Client: What surface does this nanobody cover on its target, a methyltransferase type 11 domain-containing protein from a Candidatus Acetothermia bacterium?

Target: MSYYGRASARLYSLLIDPLLRKLRERITSLCIAEGVTAALDIACATGAQCRSLHSAGIRSTGIDLAPEMIAAARRISPPEIEYLIGSALELPFPDGTFPGAILSLCLHEHPFIEQDRMVAEAVRVTRPGGAVIVAEYSPPRRPRPEWWLINAIERVAGKEHFRNFRKFVRAGGIVRFEPLLPSIGRRVPIFGGGVTILVARVPKRAA

Starting nanobody: DVQLQASGGGSVQAGGSLRLSCVASQNVSRFAYMGWYRQVPGSQRERVALIVGTRTDYAGSVEGRFTISRDNAKNSIYLQMNNLKPEDSAVYYCRAFRYEDYWGQGTQVTVSS

In silico complex, binder last:
Amino acid sequence: MSYYGRASARLYSLLIDPLLRKLRERITSLCIAEGVTAALDIACATGAQCRSLHSAGIRSTGIDLAPEMIAAARRISPPEIEYLIGSALELPFPDGTFPGAILSLCLHEHPFIEQDRMVAEAVRVTRPGGAVIVAEYSPPRRPRPEWWLINAIERVAGKEHFRNFRKFVRAGGIVRFEPLLPSIGRRVPIFGGGVTILVARVPKRAA
Amino acid sequence: DVQLQASGGGSVQAGGSLRLSCVASQNVSRFAYMGWYRQVPGSQRERVALIVGTRTDYAGSVEGRFTISRDNAKNSIYLQMNNLKPEDSAVYYCRAFRYEDYWGQGTQVTVSS
Repeated sequence: MSYYGRASARLYSLLIDPLLRKLRERITSLCIAEGVTAALDIACATGAQCRSLHSAGIRSTGIDLAPEMIAAARRISPPEIEYLIGSALELPFPDGTFPGAILSLCLHEHPFIEQDRMVAEAVRVTRPGGAVIVAEYSPPRRPRPEWWLINAIERVAGKEHFRNFRKFVRAGGIVRFEPLLPSIGRRVPIFGGGVTILVARVPKRAA
Repeated sequence: DVQLQASGGGSVQAGGSLRLSCVASQNVSRFAYMGWYRQVPGSQRERVALIVGTRTDYAGSVEGRFTISRDNAKNSIYLQMNNLKPEDSAVYYCRAFRYEDYWGQGTQVTVSS
């Protein structure tokens, strides 16, 4: 059963990966537009976002708690991309060491207290004047076909996964993180507004 | 700007040991991570060992034989390489990251069978 579970999860990922590719490309474009020259991808899984950044000339670092994800990411990524095993709840980096930090579709899987801590850590490791990029579900006021597709995809992912998704959406989705982020300069809808990308700037400190 | 100076390479017989050093021009405790990489001509550069905070990470091919360490007082990191094999022959580079990458010039390691 665990072999079928792993094979099923791999098959699910392959079916949704082209859909997620557009999100990854949009995040990369936003990094370029914001002048982000290097970025940390938090909860990087097998490194797809890191590879997108790398292809665009942005230095990328990935961190994920799962050793097997990091092993896979290292096998299929250019060696210049650094992958680390670690917790997003306590990132092993000093304050302000990255020009950019990314949290993409990873927060809704966690309890709210952990979500808040993950956002705080992303802000902490981002340098003054750097960008924090958060992509998460945003329930649209007027549901569009893309929203129903998102709901269908999340339902196929499994019962607990769908329950976490619904709980997150009922709590307001990405809007919940706006008070936790510094100066938000961009709110970029994607998939008909079912996902929003927030780009926040860490203030430059006056000397 | 950050300068990294790698040294300690050389020739050694299989089973021997070498210690590589990398001296930084700035405080090494401020980097997000530092590490050692190696490259054989015609191949991609590969990670050997990484130090981030108090944690270390090693490539499977060197685990148990190589040890990375950091000395903040000397602004240096080291790679102690024990039980060397001919497959370990390469140019070894140190790397440090804070906002951007910094690379050392490399030091040649040659292991004879």

Consultant: It covers strands bearing the target's Arg59, Thr61, Glu82, Leu84 and Ile85, the loop from Pro92 to Pro99, and nearby Arg74 and Arg127. Numbering is sequential along each chain, not an antibody scheme. All structures and binding changes here are computed, not measured.

Client: Taking that nanobody as the template, what do p.Ser29Asp and p.Ala32Val in CDR1 do alongside p.Arg55Asn in CDR2?

Consultant: Predicted affinity falls sharply. In the template, Ser29 grazes the target's Pro94, Ala32 rests against Thr97 and Phe98, and Arg55 hydrogen-bonds to the Ile85 backbone. Valine may crowd the loop, but the design has no reliable placement and no replacement can be singled out.

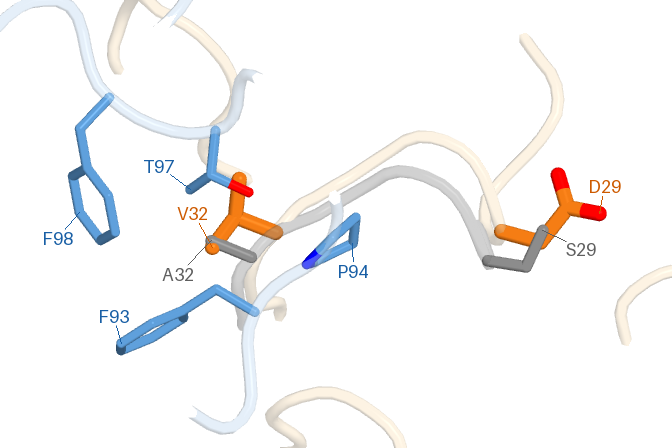
The binder's p.Ala32Val and p.Ser29Asp near target Pro94, Thr97 and Phe98, with old side chains gray, new ones orange and target residues blue. Dashes in these pictures mark polar contacts in a single prediction; the text follows the consensus of the predictions, so the two can differ.

Client: What about p.Leu50Glu in CDR2, with p.Arg95Leu and p.Phe97Trp in CDR3?

Consultant: This design is strongly disfavored by the calculation, and its position is uncertain. Leu50 normally touches the target's Glu82 and Leu84, Arg95 forms a salt bridge with Glu82, and Phe97 meets Ala38 and Phe98. Removing Glu82's positive partner while adding an acid nearby is a plausible cause, as is tryptophan's bulk.

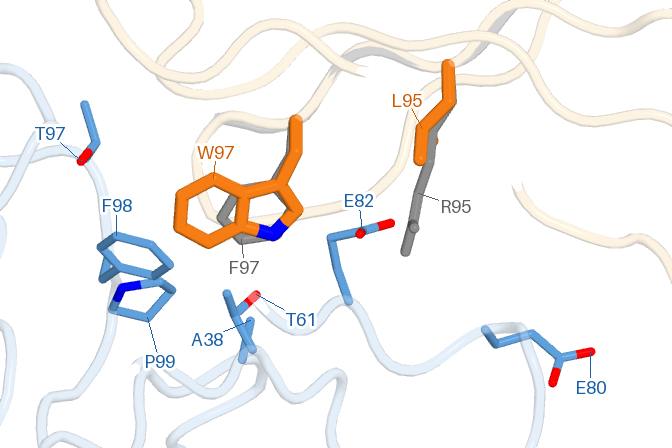
The p.Phe97Trp and p.Arg95Leu replacements overlaid on the template's pose, near target Ala38, Glu82 and Phe98.

Client: And p.Arg55Tyr alone?

Consultant: It is predicted to bind much worse. Arginine's hydrogen bond to the target's Ile85 backbone is no longer possible, and a rigid ring may fit poorly here, though no dependable complex emerges to confirm that.

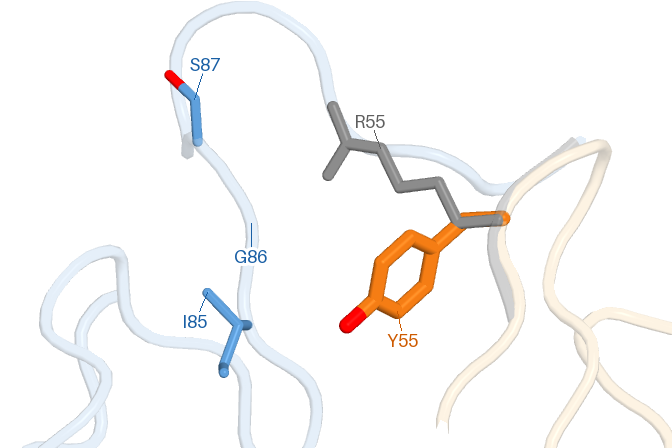
The p.Arg55Tyr replacement overlaid on the template's pose, beside target Ile85, Gly86 and Ser87.

Client: How does p.Leu50Lys fare with p.Arg95Leu and, also in CDR3, p.Tyr99Gly?

Consultant: The modelled interaction gets much weaker. Lys50 gains a salt bridge to the target's Glu82 but sits near the like-charged Arg74, while binder positions 95 and 47 lose their bridges to Glu82. Tyr99 lies against the target's Thr97, Pro99 and Arg127 and hydrogen-bonds to the loop backbone, whereas glycine only brushes that area. The new bridge apparently cannot offset these losses.

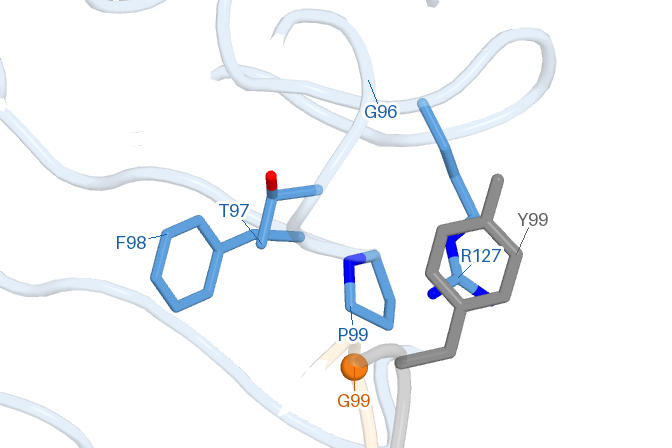
The p.Tyr99Gly replacement beside target Thr97, Pro99 and Arg127.

Client: What happens with p.Ala32Arg plus p.Arg98Lys in CDR3?

Consultant: Predicted affinity drops steeply, with no trustworthy arrangement of the chains. Arg98 only skims the target's Asp95, Gly96 and Thr97, and lysine keeps its charge. A long, charged arginine in alanine's place against Phe98 seems the likelier problem, but neither replacement is isolated.

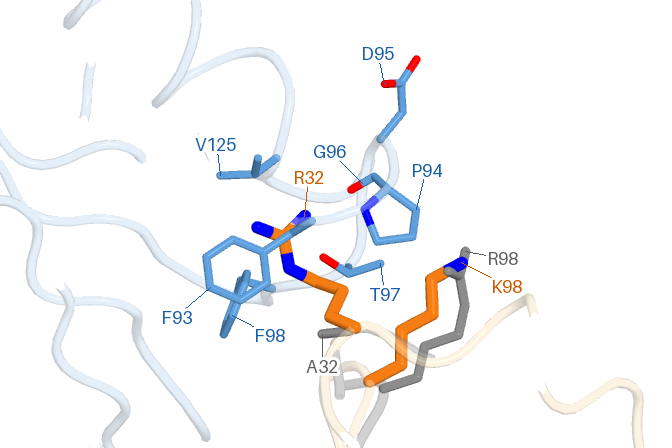
The p.Ala32Arg and p.Arg98Lys replacements overlaid on the template's pose, along the target loop from Phe93 to Phe98.

Client: What of p.Ser29Asn, p.Val52Tyr in CDR2 and p.Tyr99Asp together?

Consultant: The modelled interaction gets stronger, and this design becomes the template. Val52 touches the target's Leu84, Pro92 and Phe93; tyrosine gives up Phe93 but reaches Ile85 and hydrogen-bonds to its backbone. Asp99 trades tyrosine's broad loop contact for a salt bridge with the target's Arg127. Asn29 stays peripheral, so the other replacements probably matter more.

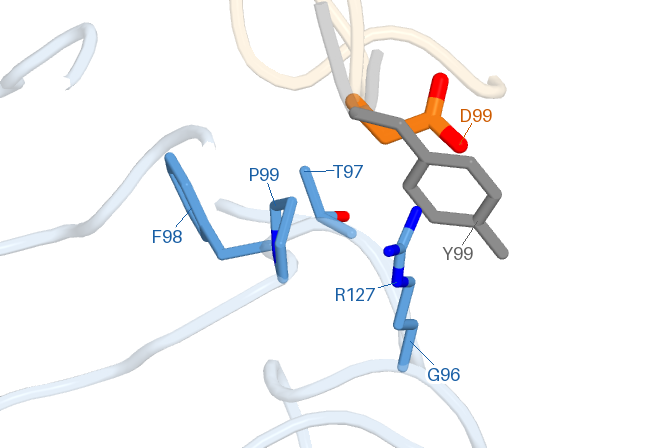
The p.Tyr99Asp replacement beside target Thr97, Pro99 and Arg127.

Client: What does p.Gly53Phe do in CDR2?

Consultant: The calculation disfavors it heavily. The ring settles against the target's Pro92, which glycine hardly reaches, but the binder's Ala32 loses contact with Phe98. The ring may displace neighboring loops, or CDR2 may need glycine's flexibility.

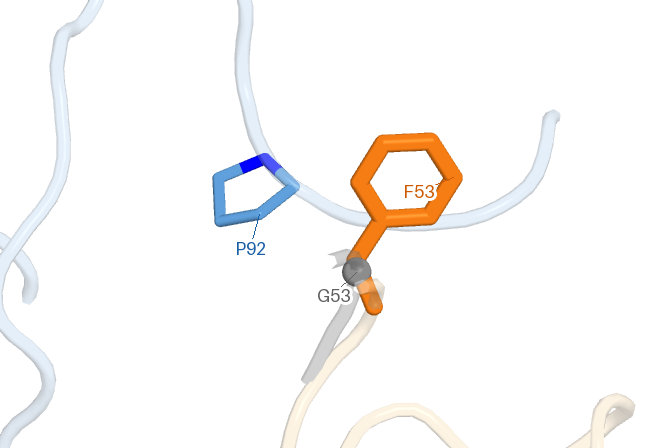
The p.Gly53Phe replacement next to target Pro92.

Client: And p.Arg30Tyr, p.Ala32Ile and p.Tyr33Phe, all in CDR1?

Consultant: That design is predicted to bind far worse and cannot be placed with confidence. In the template, Arg30 skims the target's Pro94, Ala32 nestles against Phe93 and Phe98, and Tyr33 touches Glu82. Isoleucine could overfill alanine's space and phenylalanine lacks tyrosine's hydroxyl, but their effects cannot be separated.

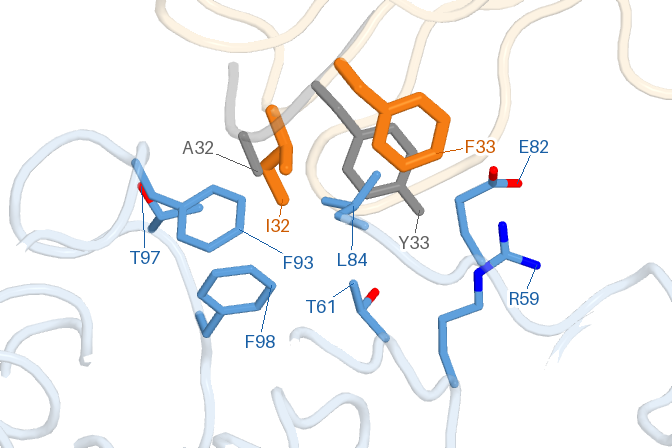
The p.Ala32Ile and p.Tyr33Phe replacements near target Thr61, Glu82, Phe93 and Phe98.

Client: How about p.Thr54Arg with p.Arg55Ser in CDR2?

Consultant: Predicted affinity rises, so both enter the template. Position 54 has no lasting target contact before or after, and Ser55 gives up arginine's packing and hydrogen bond with the target's Ile85. The contacts don't explain the gain. They do show that bond is dispensable here, so tyrosine's earlier result may reflect its shape.

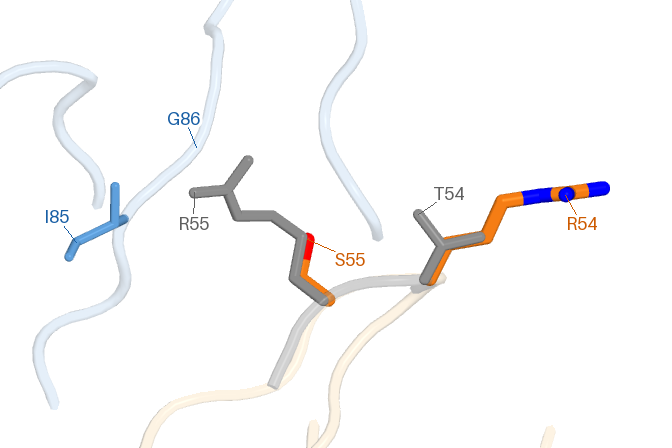
The p.Arg55Ser and p.Thr54Arg replacements near target Ile85 and Gly86.

Client: What if p.Tyr52Val and p.Asp99Tyr restore those starting residues?

Consultant: The modelled interaction gets weaker. Tyr99 recovers its hydrogen bonds to the target loop and Val52 regains Phe93, but the Arg127 salt bridge and the Ile85 backbone bond from position 52 disappear. That supports Tyr52 and Asp99 as a pair, and the template keeps them.

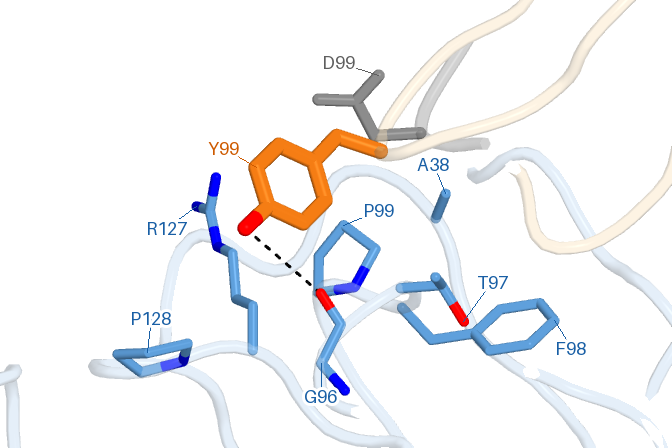
The p.Asp99Tyr replacement beside target Gly96, Thr97, Pro99 and Arg127.

Client: What about p.Ala32Gly alone?

Consultant: It is favored by the calculation and joins the template. Alanine presses against the target's Phe93 and Phe98, while glycine only brushes the loop. Its neighbor Tyr33 now lies against the target's Thr61 and Leu84 and hydrogen-bonds to Thr61. Removing the methyl probably lets CDR1 seat better, which fits the poor predictions for every design with a residue larger than alanine here.

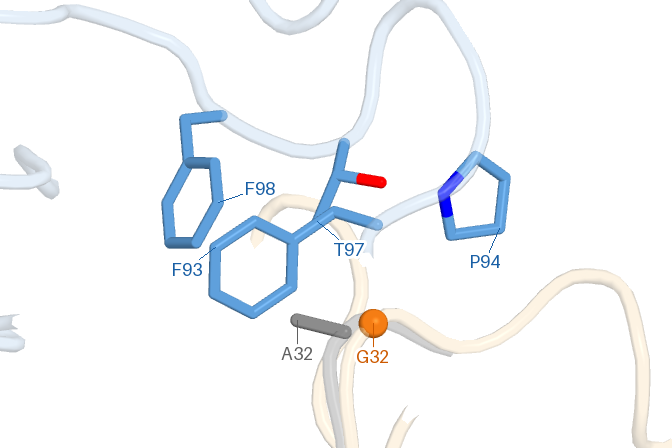
The p.Ala32Gly replacement beside target Phe93, Pro94, Thr97 and Phe98.

Client: How do p.Asn29His, p.Gly32Leu and p.Tyr33Gly fare?

Consultant: Predicted affinity falls a long way, leaving no credible binding geometry. Asn29 is marginal, but leucine adds bulk beside the target loop, and Gly33 removes the ring that meets the target's Thr61, Glu82 and Leu84. Either could be responsible.

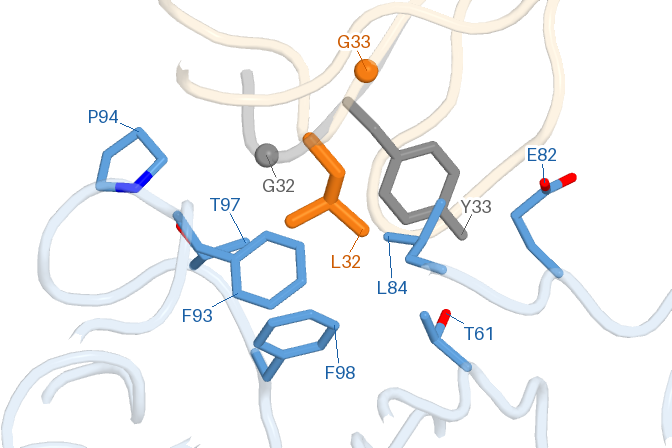
The p.Gly32Leu and p.Tyr33Gly replacements near target Thr61, Glu82, Leu84 and Phe98.

Client: And p.Phe97Tyr?

Consultant: It is predicted to bind much worse. Phe97 fits among the target's Ala38, Arg59, Thr97 and Phe98, and tyrosine retains only Arg59 and Phe98. The binder's Arg98 also loses a hydrogen bond to the Gly96 backbone. The site seems to have little room for a polar hydroxyl.

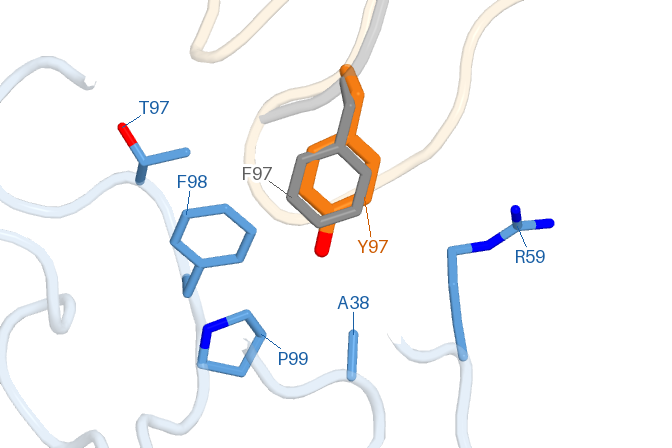
The p.Phe97Tyr replacement among target Ala38, Arg59, Thr97 and Phe98.

Client: What does p.Tyr52Gly do?

Consultant: The modelled interaction gets far weaker, and the placement becomes unreliable. Glycine has nothing to replace the ring spanning the target's Leu84, Ile85 and Pro92, suggesting that this hydrophobic patch needs covering.

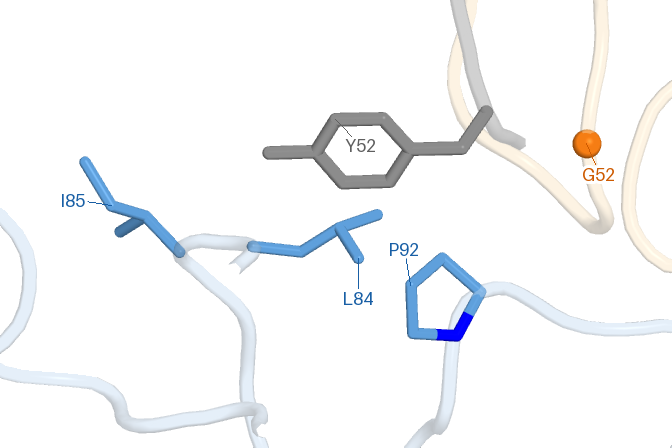
The p.Tyr52Gly replacement beside target Leu84, Ile85 and Pro92.

Client: What about p.Arg30Asn and p.Tyr52Phe, with p.Asp101Glu in CDR3?

Consultant: Predicted affinity falls. Phe52 keeps the target's Leu84 and Pro92 but loses Ile85 and its hydrogen bond. Glu101 preserves aspartate's salt bridge with the target's Arg59 without the close packing, and position 30 stays peripheral. The missing hydroxyl may contribute, though it is not isolated.

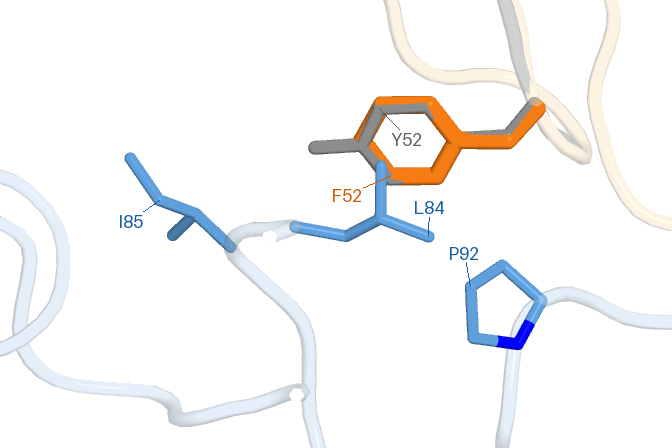
The p.Tyr52Phe replacement beside target Leu84, Ile85 and Pro92.

Client: Which design comes out best overall?

Consultant: The template carrying p.Ser29Asn, p.Ala32Gly, p.Val52Tyr, p.Thr54Arg, p.Arg55Ser and p.Tyr99Asp. It is predicted to bind far better than the start, with a confidently modelled interface.

Its sequence: DVQLQASGGGSVQAGGSLRLSCVASQNVNRFGYMGWYRQVPGSQRERVALIYGRSTDYAGSVEGRFTISRDNAKNSIYLQMNNLKPEDSAVYYCRAFRDEDYWGQGTQVTVSS

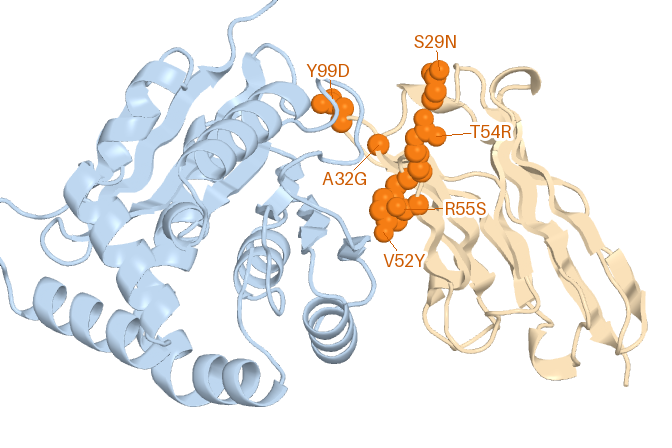
The whole final complex, with the target pale blue, the binder pale orange and side chains that differ from the start as orange spheres.

Client: So what does this target want from a binder?

Consultant: The predictions favor aromatic side chains at the core: Tyr33 over the target's Thr61 and Leu84, Tyr52 covering Leu84 and Pro92 while bonding to the Ile85 backbone, and Phe97 between Ala38 and Phe98. Glycine suits binder positions 32 and 53, beside the target loop.

Around that core, the favored design pairs opposite charges, binder to target: Arg95 with Glu82, Asp99 with Arg127, Asp101 with Arg59 and Asp57 with Arg74. Framework Tyr37 also hydrogen-bonds to Glu82.

The predictions argue against rings at 53 or 55, tyrosine at 97 and glycine at 52. Bulk at 32, charge at 50 and loss of Arg95 also look unfavorable, though those appear only alongside other replacements.